# Reviewing a minibinder against a CopM metallochaperone

A lone tyrosine, with a lysine just before it and another close behind, marks the binding site on this bacterial CopM family metallochaperone. The site is mostly helical and mixes hydrophobic and charged side chains.

Target sequence: MKKIFSLLALSLALSANDLMHDELNKSMHKMHKDMDYGIKQKDADLAFVAGMLPHHIGAVEMAQIELKYGKDEELKKLAKQIIKAQEAEIKFMQAYLDKKGFKYPKDEPKKHDPKHDPKHDPKHEHKHEPKHEPKHESKHDPKHKVEE

Starting binder, 93 residues: DAERERARRVLRLFEEGLDRIEARADRLGPLFRRLKREFVRRARRAGSAREVLEAHGEMKGAFAIETIDEDDDETRDVDAGLSEVLDAVEAAQ

Computed backbone of the complex, before any changes:
């Protein structure tokens, strides 16, 4: 009786497949959220880039997860090709959005992460010590959603 | 506590497997040693066996990215070895 409980607990606690699924789900959730936000832009060019960028990032993340957990040599080769092929496109699309001043909504901090330094812009540190508000310049602003 | 003790046992199993890969690495030895040090540093702070597995996944992912343009036998051997170590650790648990 006692050994049965120990064996079951150990078996259920450790699985690379669970890690792979959790990472895929987290990546898909973030991609979907950002794509939904991006495609609502009124300008067609902006909606294209703001929708396509998170799609590309999600594809690269999925390929990276394959490289972490996958065993198939042909699929790992494909994953590397996906990452390399989309690097320049991601860089272009990110620069386009930066130039237009477009920002995705920020994820709300769920809890203080000890290894996470508060995001800061070097320029702001000298003035506000805690990232005060313009670190919101880092970011986002609530906005005015453009609704149709 | 019991979770931290299991994490330490799992880490030792990974280290044994990673040491065997390191021993046979040639051109990739410096890269592998550097990534192994980072894995160990992260895994020693782990509070659960799951966190040790996460650290190993990050090591394997980082190895693949740093060798993204490499398609030689040593690169494939090290990558396959990283998968085999994970399999062995899971089987031992």

All structures and binding effects described here come from computation, and none is a laboratory measurement. Each mutant is made from and compared with the template, the best binder so far, which at first is the starting design.

## Mutant 1: D69N, L86F, Q93H

Binder Asp69 forms a salt bridge with target Lys84, while Leu86 and Gln93 lie against target Ala16 and Leu14. With the template as the baseline, these mutations sharply lower predicted affinity. The mutant has no reliable placement on the target, so its contacts are unknown. Lost charge at 69 and extra bulk at 86 are both possible causes.

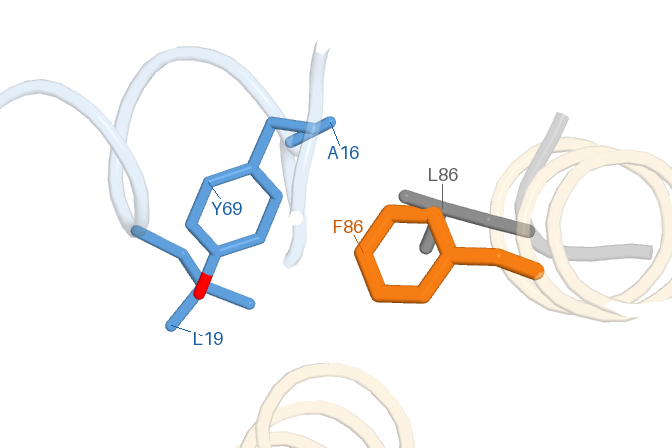
L86F near target Ala16, Leu19 and Tyr69, with the old side chain gray, the new one orange and target residues blue. Only one of the repeated predictions is pictured each time, with dashes for its possible hydrogen bonds; the text goes by what most predictions agree on, which may be fewer bonds.

## Mutant 2: I68E, Q93M

Ile68, in a binder loop, rests against target Lys80, Ile83 and Lys84, and Gln93 meets target Leu14. Following these mutations, the modelled complex shows severely impaired binding. Met93 keeps the Leu14 contact, but Glu68 retains only Lys80, even as binder Ile65 picks up target Leu67 and Ile83. Glutamate might seem to suit the lysines, yet this spot probably needs a nonpolar group against their carbon chains and Ile83.

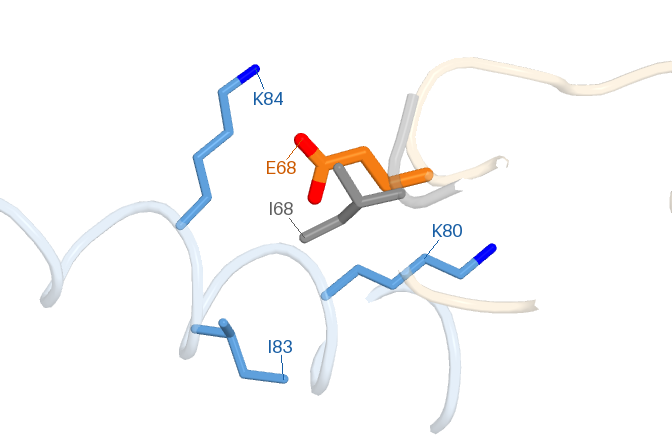
I68E with target Lys80, Ile83 and Lys84.

## Mutant 3: E54P, D71E

Glu54, in binder helix 3, contacts target Leu19, and the loop residue Asp71 only grazes target Lys77. This pair is predicted to weaken binding greatly. No dependable model of the complex emerges. Proline is the likelier cause, since it cannot donate a backbone hydrogen bond and may distort a helix that carries much of the interface.

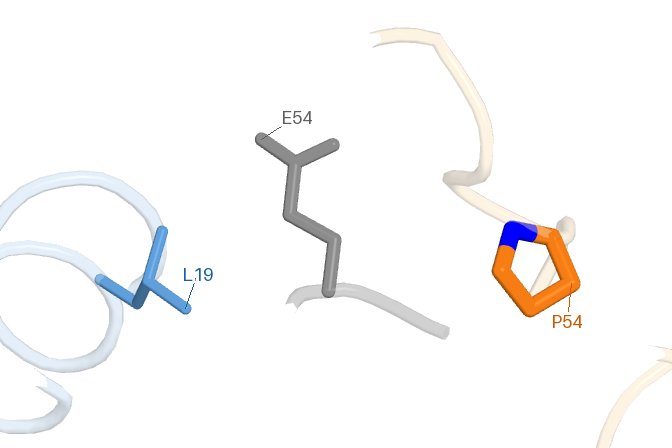
E54P near target Leu19, with the mutant overlaid on the template's pose.

## Mutant 4: E70K, R76K, E90G

Binder Glu70 and Arg76 brush target Lys80 and Glu73 respectively, and Glu90 hydrogen-bonds to the backbone of target Ala16. Relative to the template, the mutations lower predicted affinity by a wide margin. Binder Lys70 still brushes Lys80, binder Lys76 finds no lasting partner, and Gly90 only skims target Ala9. Glycine may loosen helix 4, and the charge reversal at 70 may be unwelcome near the target's lysines.

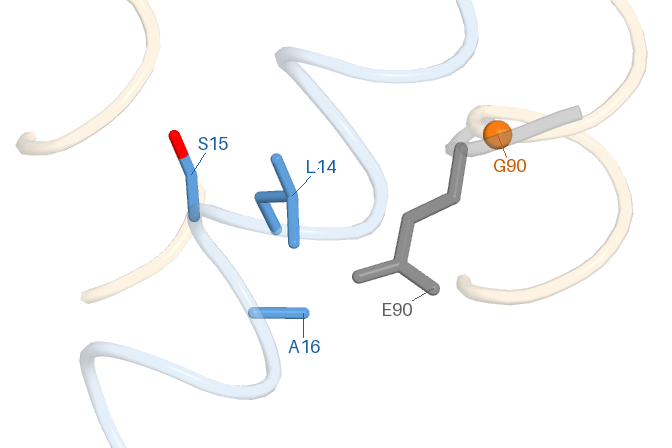
E90G with target Leu14, Ser15 and Ala16.

## Mutant 5: K60R, E90I

Binder Lys60 hydrogen-bonds to the backbone of target Leu67 and lies along Lys68, near the like-charged Lys76. Binder Glu90 bonds to the backbone of target Ala16. After these mutations, the complex shows improved predicted binding, and this mutant becomes the template.

Arg60 now bonds to the backbone of target Lys68 and Gly70, at the end of a helix, where free carbonyls suit its several hydrogen-bond donors. Ile90 trades a hydrogen bond for packing against target Ser15 and Ala16, and binder Leu86 moves from Ala16 to Tyr69. Either mutation could account for the gain.

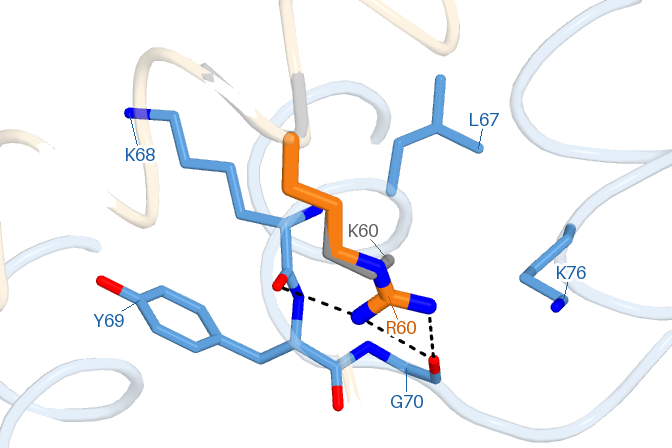
K60R with target Leu67, Lys68, Gly70 and Lys76, the old binder overlaid on the new pose.

## Mutant 6: E54A, S83D, Q93L

In the new template, binder Glu54, Ser83 and Gln93 make only glancing contact with target Leu19, Lys71 and Leu12 respectively. The three mutations are predicted to strengthen binding, and all are carried forward.

The binder settles into a shifted pose. Ala54 sits against target Leu19, Leu93 covers Leu8 and Ala9, and Asp83 forms a salt bridge with target Lys76 despite lying near Glu73. Binder Arg6 and Val10 also reach Leu8, while Ile90 leaves Ser15 and Ala16. Better coverage of the target's hydrophobic first helix and the new charge pair may both contribute.

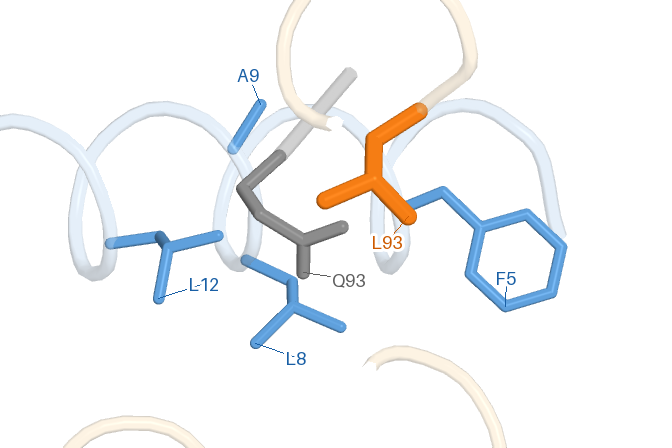
Q93L with target Phe5, Leu8, Ala9 and Leu12, the old binder overlaid on the new pose.

## Mutant 7: R9S, E58K, L86E

Binder Arg9 lies against target Phe5 and Leu86 against Leu12. Binder Glu58 pairs with target Lys68, though it is also near Glu23. Compared with the template, the mutations lower predicted affinity. Ser9 loses Phe5, Lys58 merely grazes target Lys68 and Asp121, and Glu86 exchanges Leu12 for a salt bridge with Lys71. That bridge apparently does not repay the original bridge and the packing given up.

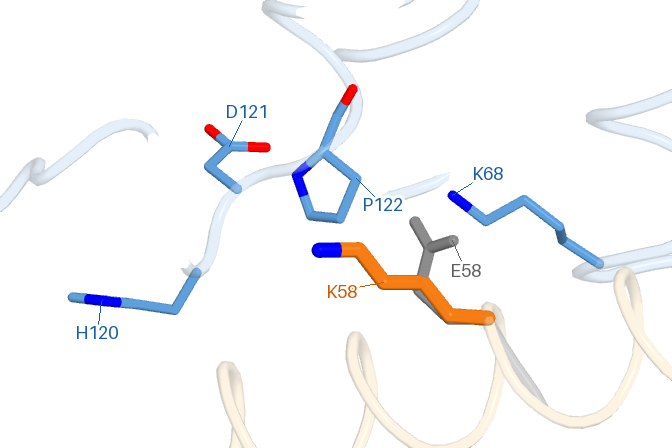
E58K with target Lys68 and Asp121, the old binder overlaid on the new pose.

## Mutant 8: R6I, R50W

Binder Arg6 contacts target Leu8. Binder Arg50 runs along target Ser15 and Leu19 and forms a salt bridge with Asp22. Following these mutations, the modelled complex shows impaired binding. Ile6 still meets Leu8, and Trp50 packs against Ser15, Asp18 and Leu19 but cannot make the bridge. At this acidic edge of the site, charge seems to be worth more than a larger surface.

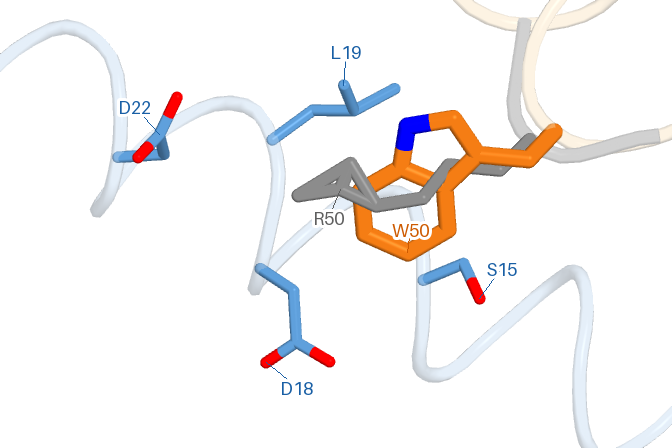
R50W with target Ser15, Asp18, Leu19 and Asp22.

## Mutant 9: R50M, E58D, A64L

Binder Arg50 and Glu58 form salt bridges with target Asp22 and Lys68, and Ala64 sits against target Leu67. This combination is predicted to weaken binding greatly. Asp58 preserves its bridge, whereas Met50 keeps only the packing on Ser15 and Leu19. Leu64 reaches target Lys80 as well as Leu67, the pose shifts, and binder Arg60 loses target Tyr69. The missing charge at 50 and crowding at 64 are plausible causes.

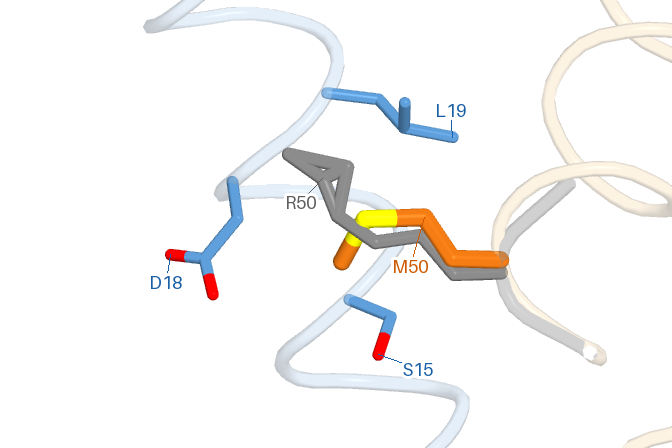
R50M with target Ser15, Asp18 and Leu19, the old binder overlaid on the new pose.

## Mutant 10: D79E, I90E, L93Q

Binder Asp79 pairs with target Lys76 near Glu73, Ile90 contacts target Ala13, and Leu93 covers Leu8 and Ala9. These mutations keep predicted affinity roughly at baseline, and the template stays.

In a shifted pose, Glu79 pairs with target Lys80, and Glu90 bonds to the Ala16 backbone and forms a salt bridge with Lys71. Gln93 only brushes target Leu14, and binder helix 1 releases Leu8. The polar gains appear to balance the hydrophobic losses.

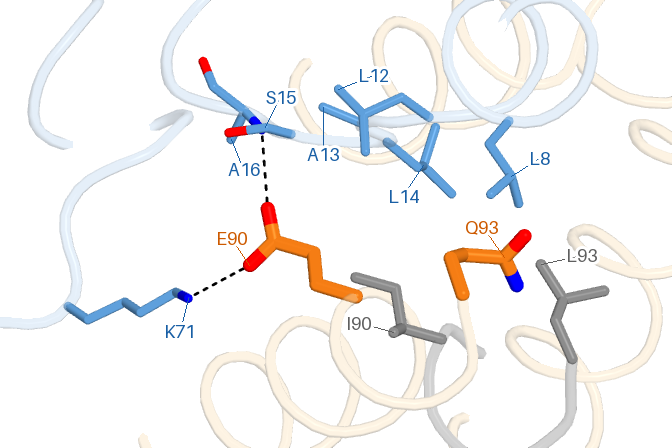
I90E and L93Q with target Leu8, Ala13, Leu14, Ala16 and Lys71.

## Mutant 11: L53M, A64S

Binder Leu53 nestles among target Leu12, Ser15, Ala16 and Leu19, and Ala64 meets target Leu67. With these mutations, the complex shows impaired predicted binding. Both new residues keep the same partners, so the contacts do not explain the loss. Methionine's flexibility, or serine's polarity and weaker helix preference, might play a part.

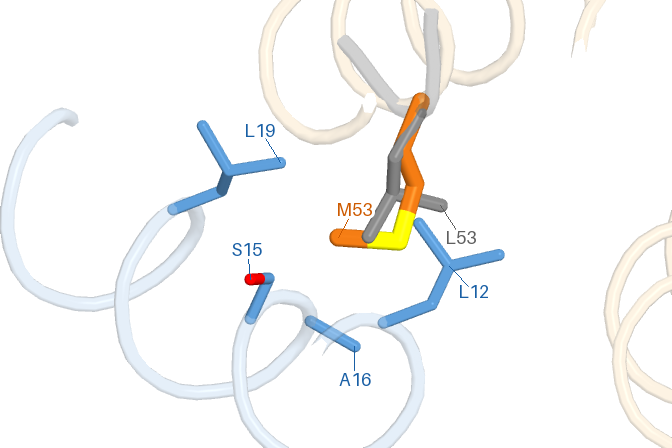
L53M with target Leu12, Ser15, Ala16 and Leu19.

## Mutant 12: G61W, A64Y, L93M

Binder Gly61 makes light contact with target Leu67 and Lys68, Ala64 rests on Leu67, and Leu93 covers target Leu8 and Ala9. The mutations are predicted to weaken binding drastically. The binder can no longer be placed with confidence. Two large aromatics on the same face of helix 3 probably leave no room for the target's helix.

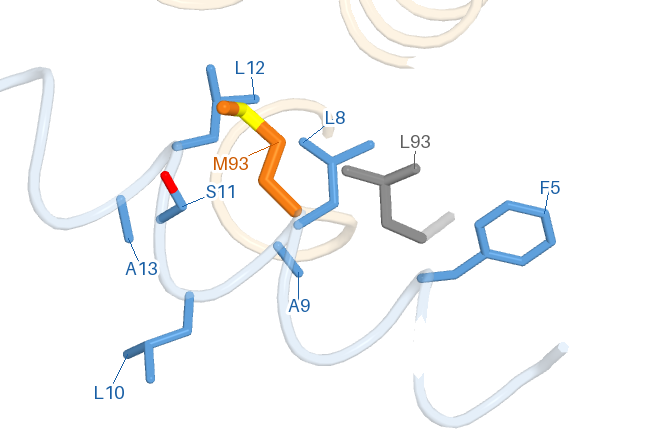
L93M near target Leu8, Ala9 and Leu12, with the mutant overlaid on the template's pose.

## Mutant 13: R60V, I90L, L93R

Binder Arg60 bonds to the backbone of target Lys68 and Gly70 and packs against Lys68 and Tyr69. Binder Ile90 contacts target Ala13, and Leu93 meets Leu8 and Ala9. Against the template, the mutations sharply lower predicted affinity.

Val60 keeps only its packing on Lys68, Leu90 moves to target Ala16, and Arg93 merely skims Phe5 and Ala9. Binder Asp79 also loses its bridge to target Lys76. The lost backbone bonds and a charge placed beside a hydrophobic helix could both be costly.

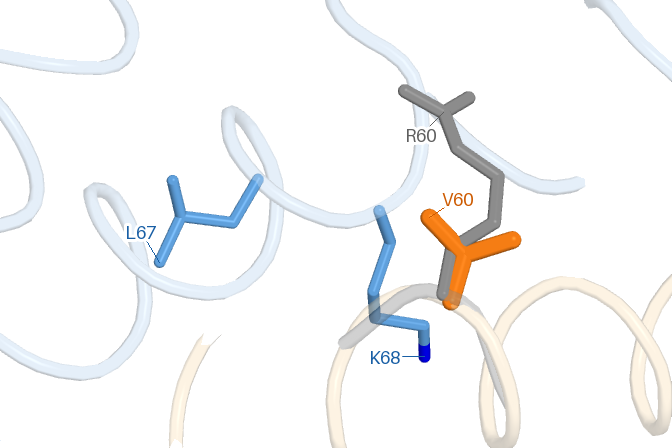
R60V with target Leu67 and Lys68, the old binder overlaid on the new pose.

## Mutant 14: G57A, D79E

Binder Gly57 is in slight contact with target Lys68 and Tyr69, and Asp79 pairs with target Lys76 near the like-charged Glu73. Following these mutations, the modelled complex shows improved binding, making this the new template.

Ala57 packs against Lys68 and Tyr69, and should also steady helix 3. The longer Glu79 bridges both target Lys76 and Lys80 and avoids Glu73, while binder Arg50 gains a bridge to target Asp18. D79E brought no net gain alongside other changes in mutant 10, so its share here is uncertain.

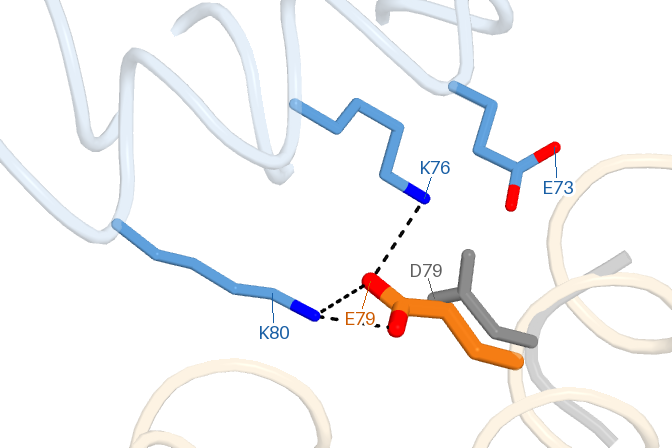
D79E with target Glu73, Lys76 and Lys80.

## Mutant 15: R6K, I68T

Binder Arg6 contacts target Leu8, and Ile68 rests against target Lys80, Ile83 and Lys84. This pair is predicted to weaken binding greatly. Lys6 keeps Leu8, but Thr68 only grazes Lys80. Threonine branches like isoleucine but is smaller and polar, so, as in mutant 2, lost nonpolar packing at 68 is the likely cause.

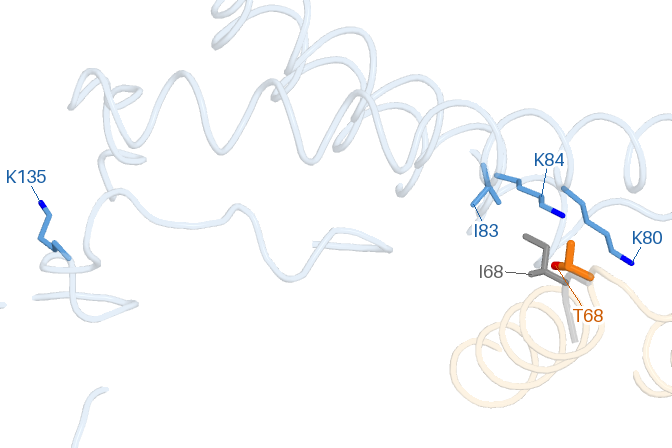
I68T with target Lys80, Ile83 and Lys84.

## Mutant 16: R50V, I65L, I68Q

Binder Arg50 bridges target Asp18 and Asp22 while lying along Ser15 and Leu19. Binder Ile65 brushes target Gln64, Leu67 and Ile83, and Ile68 covers Lys80, Ile83 and Lys84. With the template as the baseline, the mutations lower predicted affinity steeply. No trustworthy pose results. Removing both Arg50 and Ile68 plausibly loosens the two ends of the interface at once.

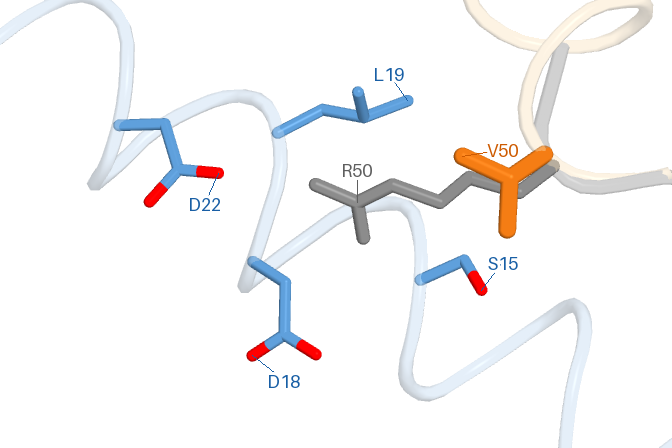
R50V near target Ser15, Asp18, Leu19 and Asp22, with the mutant overlaid on the template's pose.

## Mutant 17: R9W, A54W, R60I

Binder Arg9 contacts target Phe5, Ala54 meets Leu19, and Arg60 bonds to the backbone of target Lys68 and Gly70. After these mutations, the complex shows impaired predicted binding. The pose shifts, with Trp9 on target Leu8, Trp54 on Leu19 and Ile60 on Lys68 alone. Binder Glu79 loses target Lys76, although Asp83 gains a backbone hydrogen bond with Lys71. As with valine, a hydrophobe at 60 seems a poor substitute for arginine's hydrogen bonds.

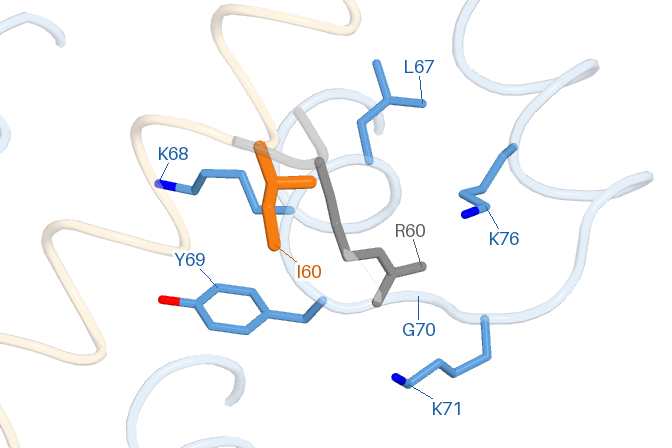
R60I with target Lys68, Tyr69, Gly70 and Lys76.

## The final design and what the target wants

Mutant 14 is the best design overall, carrying E54A, G57A, K60R, D79E, S83D, E90I and Q93L. It has a confidently modelled interface and is predicted to bind far better than the starting design.

Final binder: DAERERARRVLRLFEEGLDRIEARADRLGPLFRRLKREFVRRARRAGSAREVLAAHAEMRGAFAIETIDEDDDETRDVEAGLDEVLDAVIAAL

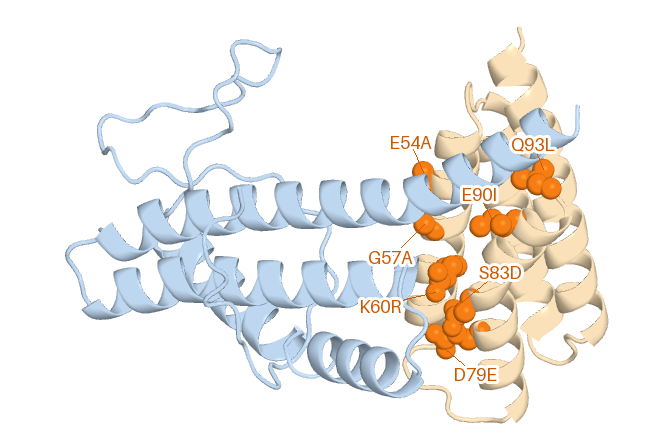
The final complex, with the target pale blue, the binder pale orange and side chains that differ from the start as orange spheres.

Because every mutant combines mutations, preferences at single positions are inferences. The predictions most consistently favor three binder residues: isoleucine at 68 against target Lys80, Ile83 and Lys84; arginine at 50 beside target Asp18 and Asp22; and arginine at 60, bonding to the backbone on either side of target Tyr69.

They also favor acidic residues at binder positions 58, 69, 79, 83 and 87, facing the target's lysines. Binder Val10, Leu53, Leu86, Ile90 and Leu93 supply nonpolar cover for the target's first helix, though Glu90 with Gln93 fares about as well in a mutant with a shifted pose. Where helix 3 lies close to the target, small residues are favored: alanine at 54, 57 and 64, and glycine at 61.

The modelled results argue against polar residues at 68, uncharged ones at 50, branched hydrophobes at 60, bulky ones at 61 and 64, and introducing proline or glycine into the contacting helices.